# A minibinder against a bacterial GNAT family N-acetyltransferase

The target was a bacterial N-acetyltransferase of the GNAT family, or possibly one domain of it.

Target sequence: MKQYRIDELRPKDHEEIKAYFEERFGSSQMEGVYWIPLDPDLLDEVQAAHAECQPFYFAVVLQPTTISFEFLIRTRNRVRCDCIRYANDAQRDSIIHFADSIFETLKILT

The site combined an exposed strand at the target's N terminus with a neighboring sheet surface and its loops. The binder had 73 residues.

Starting binder: QRKYYIINSKGAAKELFKIMFKKLIKKIKKLGKNNPKKIKKIIREFHQFFYPTIIIDKEEEEDEIIPVDANRQ

The two are predicted to dock like this:
Amino acid sequence: MKQYRIDELRPKDHEEIKAYFEERFGSSQMEGVYWIPLDPDLLDEVQAAHAECQPFYFAVVLQPTTISFEFLIRTRNRVRCDCIRYANDAQRDSIIHFADSIFETLKILT
Amino acid sequence: QRKYYIINSKGAAKELFKIMFKKLIKKIKKLGKNNPKKIKKIIREFHQFFYPTIIIDKEEEEDEIIPVDANRQ
Repeated sequence: MKQYRIDELRPKDHEEIKAYFEERFGSSQMEGVYWIPLDPDLLDEVQAAHAECQPFYFAVVLQPTTISFEFLIRTRNRVRCDCIRYANDAQRDSIIHFADSIFETLKILT
Repeated sequence: QRKYYIINSKGAAKELFKIMFKKLIKKIKKLGKNNPKKIKKIIREFHQFFYPTIIIDKEEEEDEIIPVDANRQ
């Protein structure tokens, strides 16, 4: 799994991150998994052409001491499609920026 | 000190699957037979997450861990 991972979360960090994601993205059926919409302007050519698969997402996995931002771009409308693929450079940089901006917003110190 | 990584690990999907499958079974047992719609929804989401993950991770790549500097920003 290609991902952006941040380790050594303190219990307070975990609680604040969890609250942030639940408030903004809702709870999923899988505890600690959040489905984050990818900006439609970042879709690649295949993804943009696949209107039936839109919107596209990346997953965030929150565990007790870690958070992982997955680079796999997915749809919730299909489990198998050509449009399900790892982020290109622009999409990857956007995911990393999303992650870093959350830590800045929550003022989580490193 | 907190550490940031860009990781490509072929074992990570398997490890996550084991953790999440145990949680899935516990949640289904807690809901019981009187919650068939909720159970179906949970299984559907589990499948939506893990099916693409497993299929794409079939490519055999070496583990790759790239530490990101804590002062990156």

At the outset, the binder's first strand paired with target residues M1 to D7, while its two helices covered target M1, M30, W35 and V61. Each round changed the best design so far, called the reference. All structures and outcomes here were predicted, not measured.

## Round 1: R to M at position 2

Changing R to M at position 2 left the score about level. In this binder loop, arginine had formed a salt bridge with target D13 but sat near the like-charged R10. Methionine instead lay against target L9, F103 and I108, among others, possibly an even trade of polar for nonpolar contact.

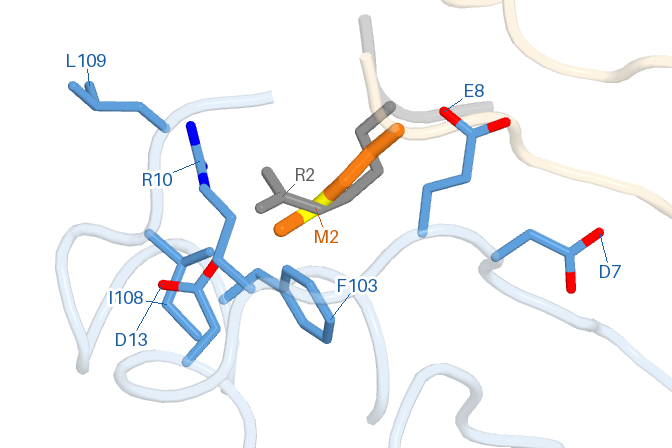
R to M at position 2 near target R10, D13 and F103, with the old side chain gray, the new one orange and target residues blue. Each close-up shows one of several predicted models, with close polar atoms joined by dashes; the discussion ignores those that don't recur across predictions.

## Round 2: K to R at position 23

The calculation was indifferent to K to R at position 23. Both positive side chains, on the first helix, only grazed target E31. The starting design remained the reference.

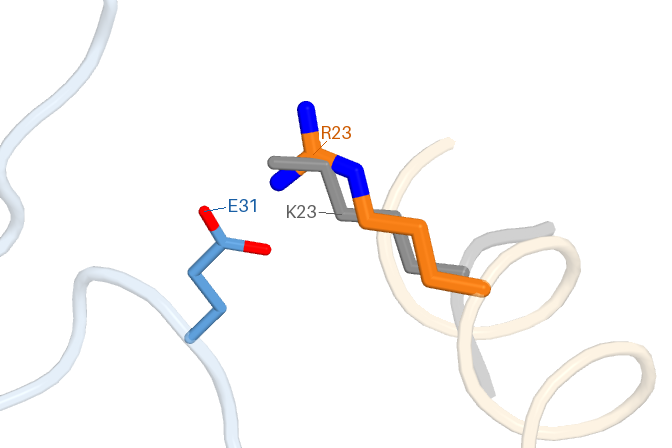
K to R at position 23, beside target E31.

## Round 3: E to I at position 60

E to I at position 60 gave a better predicted binder and was kept. Glutamate, in the loop after the second helix, had found no stable partner. Isoleucine rested on target M1 and K2, probably helping by covering the nonpolar parts of their side chains.

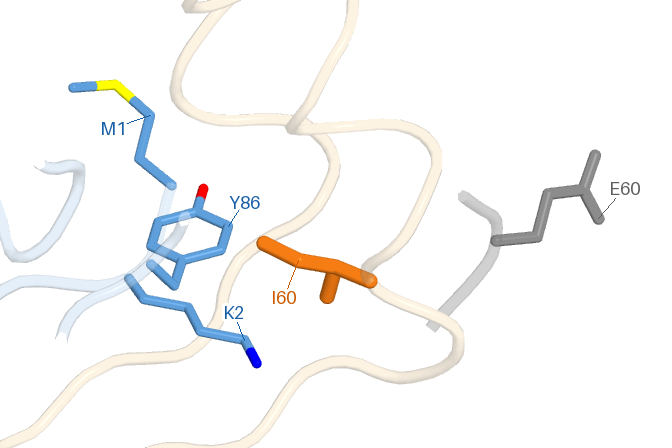
E to I at position 60, with the old binder overlaid on the new pose, near target M1, K2 and Y86.

## Round 4: Y to I at position 51

With Y to I at position 51, the design was neither superior nor inferior by the score. Tyrosine, on the second helix, had touched target V79 and R80. Isoleucine reached only V79, while binder I55 picked up R80.

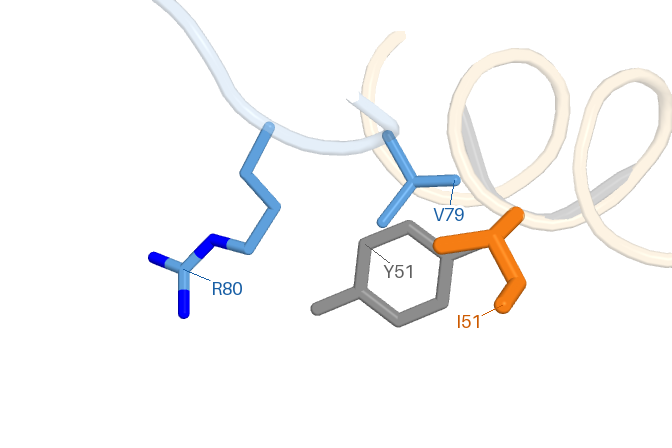
Y to I at position 51, with target V79 and R80.

## Round 5: L to W at position 16

L to W at position 16 made no clear difference to predicted binding. Tryptophan met target M1 and V61 from the first helix, as leucine had, so its extra bulk brought it no new partner.

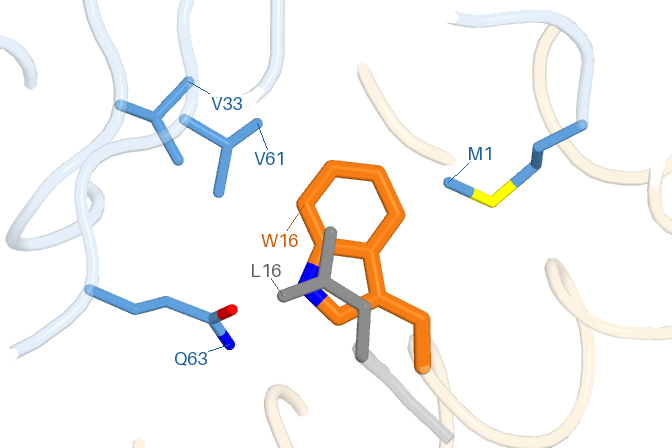
L to W at position 16, among target M1, V33, V61 and Q63.

## Round 6: K to Y at position 41

The score held steady for K to Y at position 41. Either residue leaned from the second helix onto target Q29, suggesting that this contact did not need a positive charge.

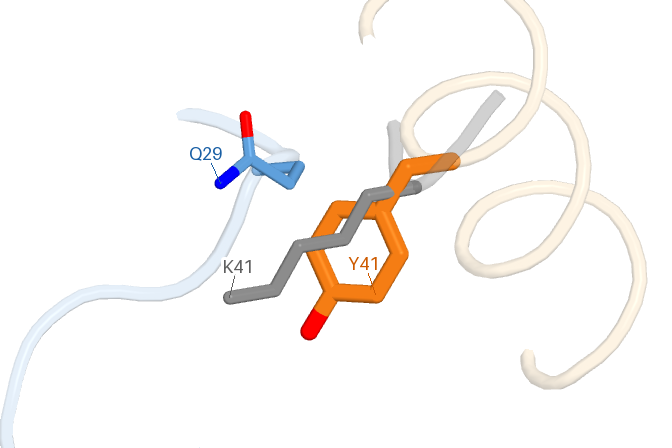
K to Y at position 41, next to target Q29.

## Round 7: K to L at position 3

K to L at position 3 was neither favored nor disfavored. This strand residue kept its hydrogen bond to target D7, a link between backbones that either side chain could support.

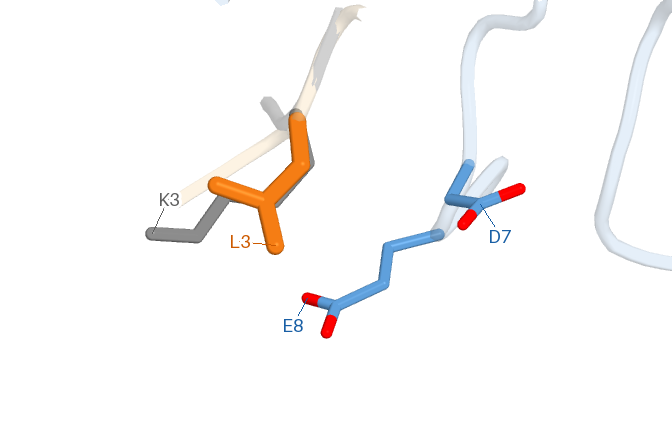
K to L at position 3, alongside target D7 and E8.

## Round 8: Q to H at position 48

Q to H at position 48 produced a comparable predicted binder. Glutamine, on the second helix, had hydrogen-bonded to the backbone of target R76. Histidine lay against target V79 instead, and binder R44 took up bonding to R76, perhaps compensating. The round 3 design remained the reference.

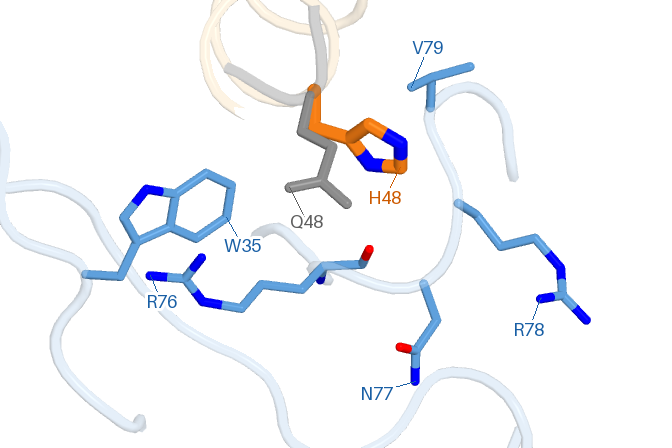
Q to H at position 48, near target W35, R76 and V79.

## Round 9: I to E at position 55

The calculation favored I to E at position 55, and the change was carried forward. Neither residue made a lasting target contact from this spot on the second helix, so direct contacts did not explain the gain. Nearby, binder D57 gained packing against target M1 and a hydrogen bond to Y86. Glutamate may have suited an exposed helix surface better.

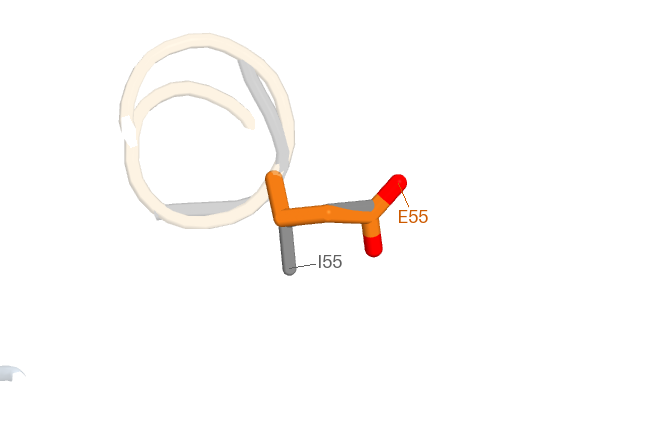
I to E at position 55, with no target residue close enough to be drawn.

## Round 10: T to Y at position 53

T to Y at position 53 was superior by the score and joined the reference. Threonine, on the second helix, had touched target M1 and hydrogen-bonded to R74. Tyrosine lost that bond but spread across target M1, E70, L72 and Y86, and hydrogen-bonded to E70. A broad ring with a polar tip plausibly suited this mix of nonpolar surface and acid.

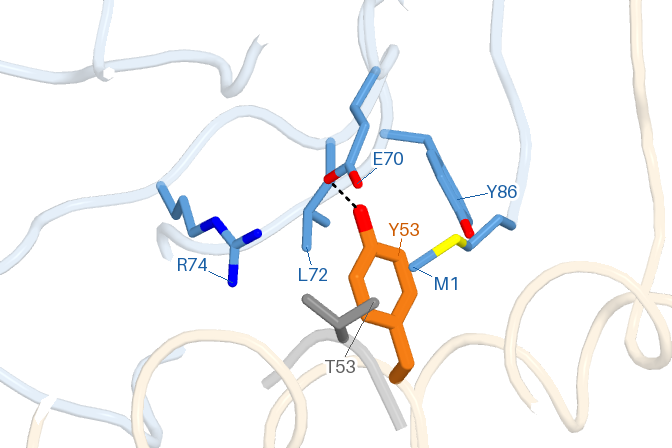
T to Y at position 53, among target M1, E70, L72, R74 and Y86.

## Round 11: R to P at position 2, I to L at 6, A to L at 13 and I to A at 56

Together, R to P at position 2, I to L at 6, A to L at 13 and I to A at 56 made a better predicted binder, and all were retained. Arginine had by then no settled contact, whereas proline sat against target L109. Binder L6 kept isoleucine's contacts with target Y4 and F71, and L13 offered target M1 a larger nonpolar side chain.

On the second helix, the smaller A56 met target L72 and Y86 rather than R85 and Y86, and binder E59 gained a salt bridge to target K2. The fit may have become closer, but no single change could be credited.

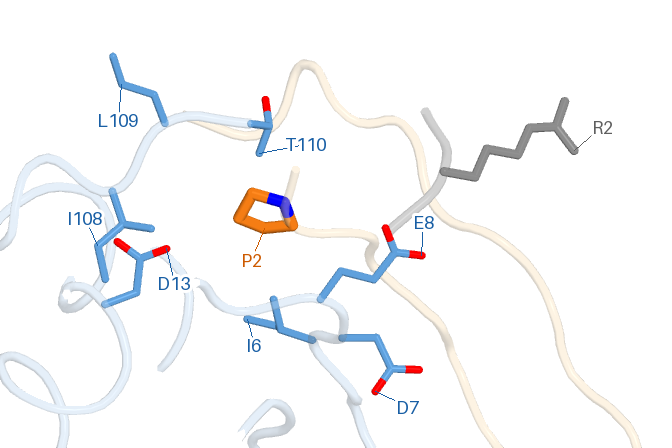
R to P at position 2, with the old binder overlaid on the new pose, near target D13, L109 and T110.

## Round 12: K to F at position 3, Y to F at 4, A to V at 12 and F to L at 46

Combining K to F at position 3, Y to F at 4, A to V at 12 and F to L at 46 gave a far poorer predicted binder, which was discarded. Binder F3, F4 and L46 kept their predecessors' partners, and F4 added target F103. On the first helix, A12 had only brushed target M1 and R5, while valine pressed on K2.

Binder S9 lost its backbone hydrogen bond to target M1, L13 lost M1 too, and I7 gained a backbone bond to target K2. Disturbed strand pairing around the target's N terminus was a plausible cause, though the responsible change was not isolated.

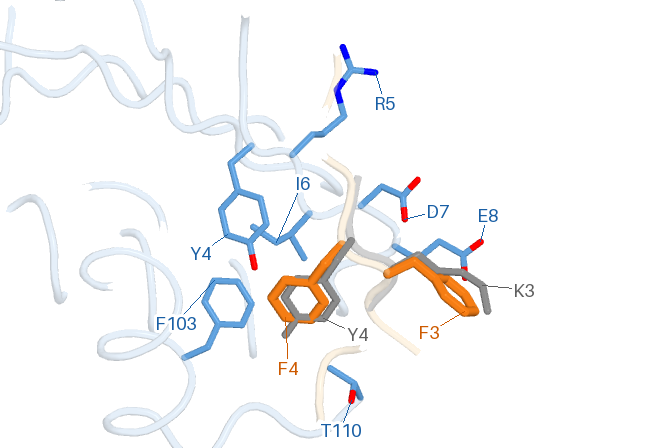
K to F at position 3 and Y to F at 4, with target Y4, I6, D7, E8, F103 and T110.

## Round 13: A to Q at position 70

A to Q at position 70 scored much like the reference. Alanine, in the binder's tail, had touched target T110; glutamine held no contact, suggesting that this one mattered little.

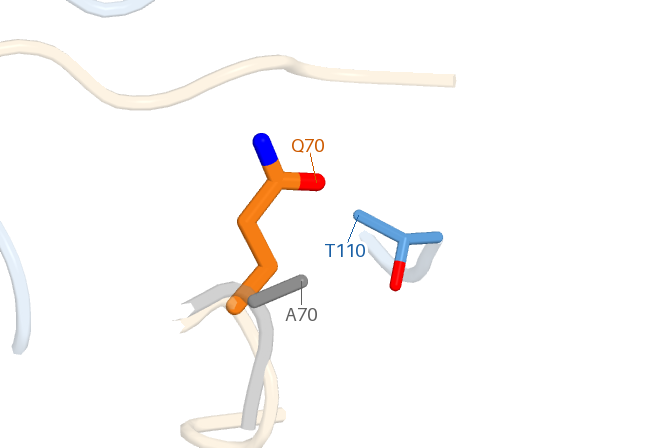
A to Q at position 70, near target T110.

## Round 14: Y to S at position 51

Predicted binding was essentially unchanged by Y to S at position 51. Even serine still touched target V79. Together with round 4, this implied that the position needed neither a ring nor bulk.

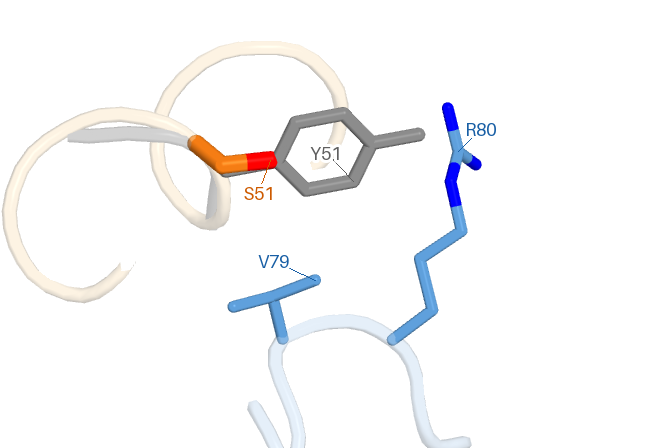
Y to S at position 51, with target V79 and R80.

## Round 15: L to M at position 16

The calculation showed no preference over L to M at position 16. Methionine retained target M1 and V61, as tryptophan had earlier, so this patch seemed to accept varied nonpolar shapes.

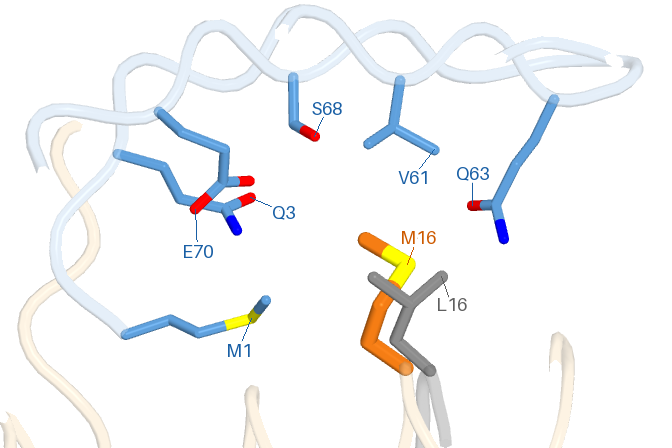
L to M at position 16, near target M1, Q3 and V61.

## Round 16: L to F at position 13, E to A at 59, A to G at 70 and R to N at 72

L to F at position 13, E to A at 59, A to G at 70 and R to N at 72 together left the score about where it was. Binder F13 stayed on target M1, while A59 gave up target Y86 and the salt bridge to K2. In the tail, G70 lost target T110, and N72, like arginine, only skimmed target D100. The lost contacts were either dispensable or offset by the other changes.

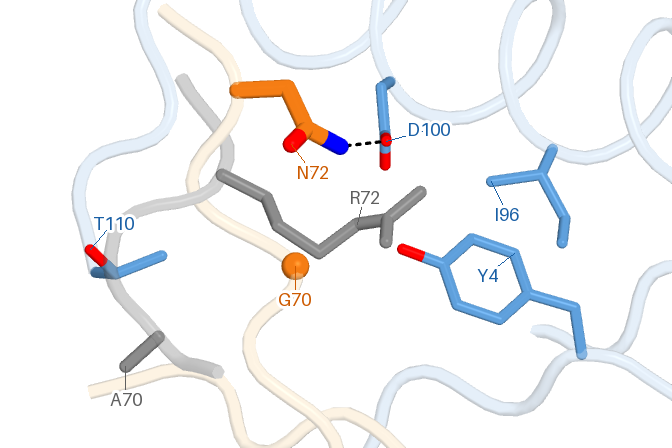
R to N at position 72 and A to G at 70, near target Y4, I96, D100 and T110.

## What the target wanted from a binder

The round 11 design was best overall, far superior to the start by the score, with a confidently predicted interface. It carried P2, L6, L13, Y53, E55, A56 and I60.

Final binder: QPKYYLINSKGALKELFKIMFKKLIKKIKKLGKNNPKKIKKIIREFHQFFYPYIEADKEIEEDEIIPVDANRQ

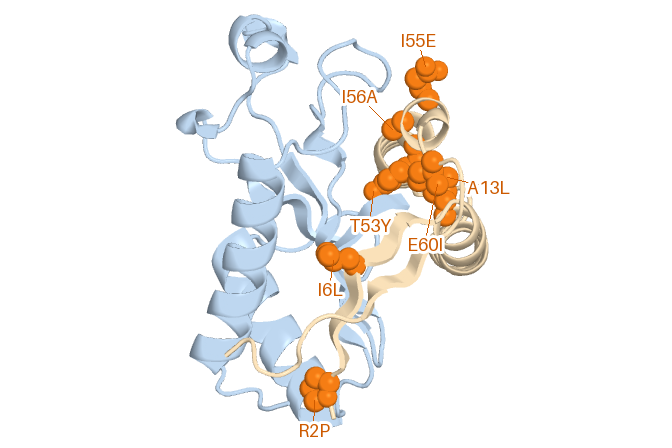
The final complex, with the target pale blue, the binder pale orange and side chains that differ from the start as orange spheres.

The predictions favored a binder strand paired through the backbone at positions 3, 5, 7 and 9 with target D7, R5, Q3 and M1. They also favored nonpolar cover around target M1, supplied by binder L13, L16, F49, Y53 and I60. The clearest individual gains came from an aromatic side chain with a polar tip at 53, a branched nonpolar one at 60 and an acid at 55, away from the interface.

Binder F49, against target M30, V33, W35 and V61, and E45, bonded to target S28, W35 and R76, appeared central but were never varied. Positions 3, 16, 23, 41, 48, 51 and 70 tolerated the single substitutions tried, without benefit. The thing to avoid, by the calculation, was the combination of binder F3, F4, V12 and L46, and by inference any change that unsettled the strand pairing at target M1.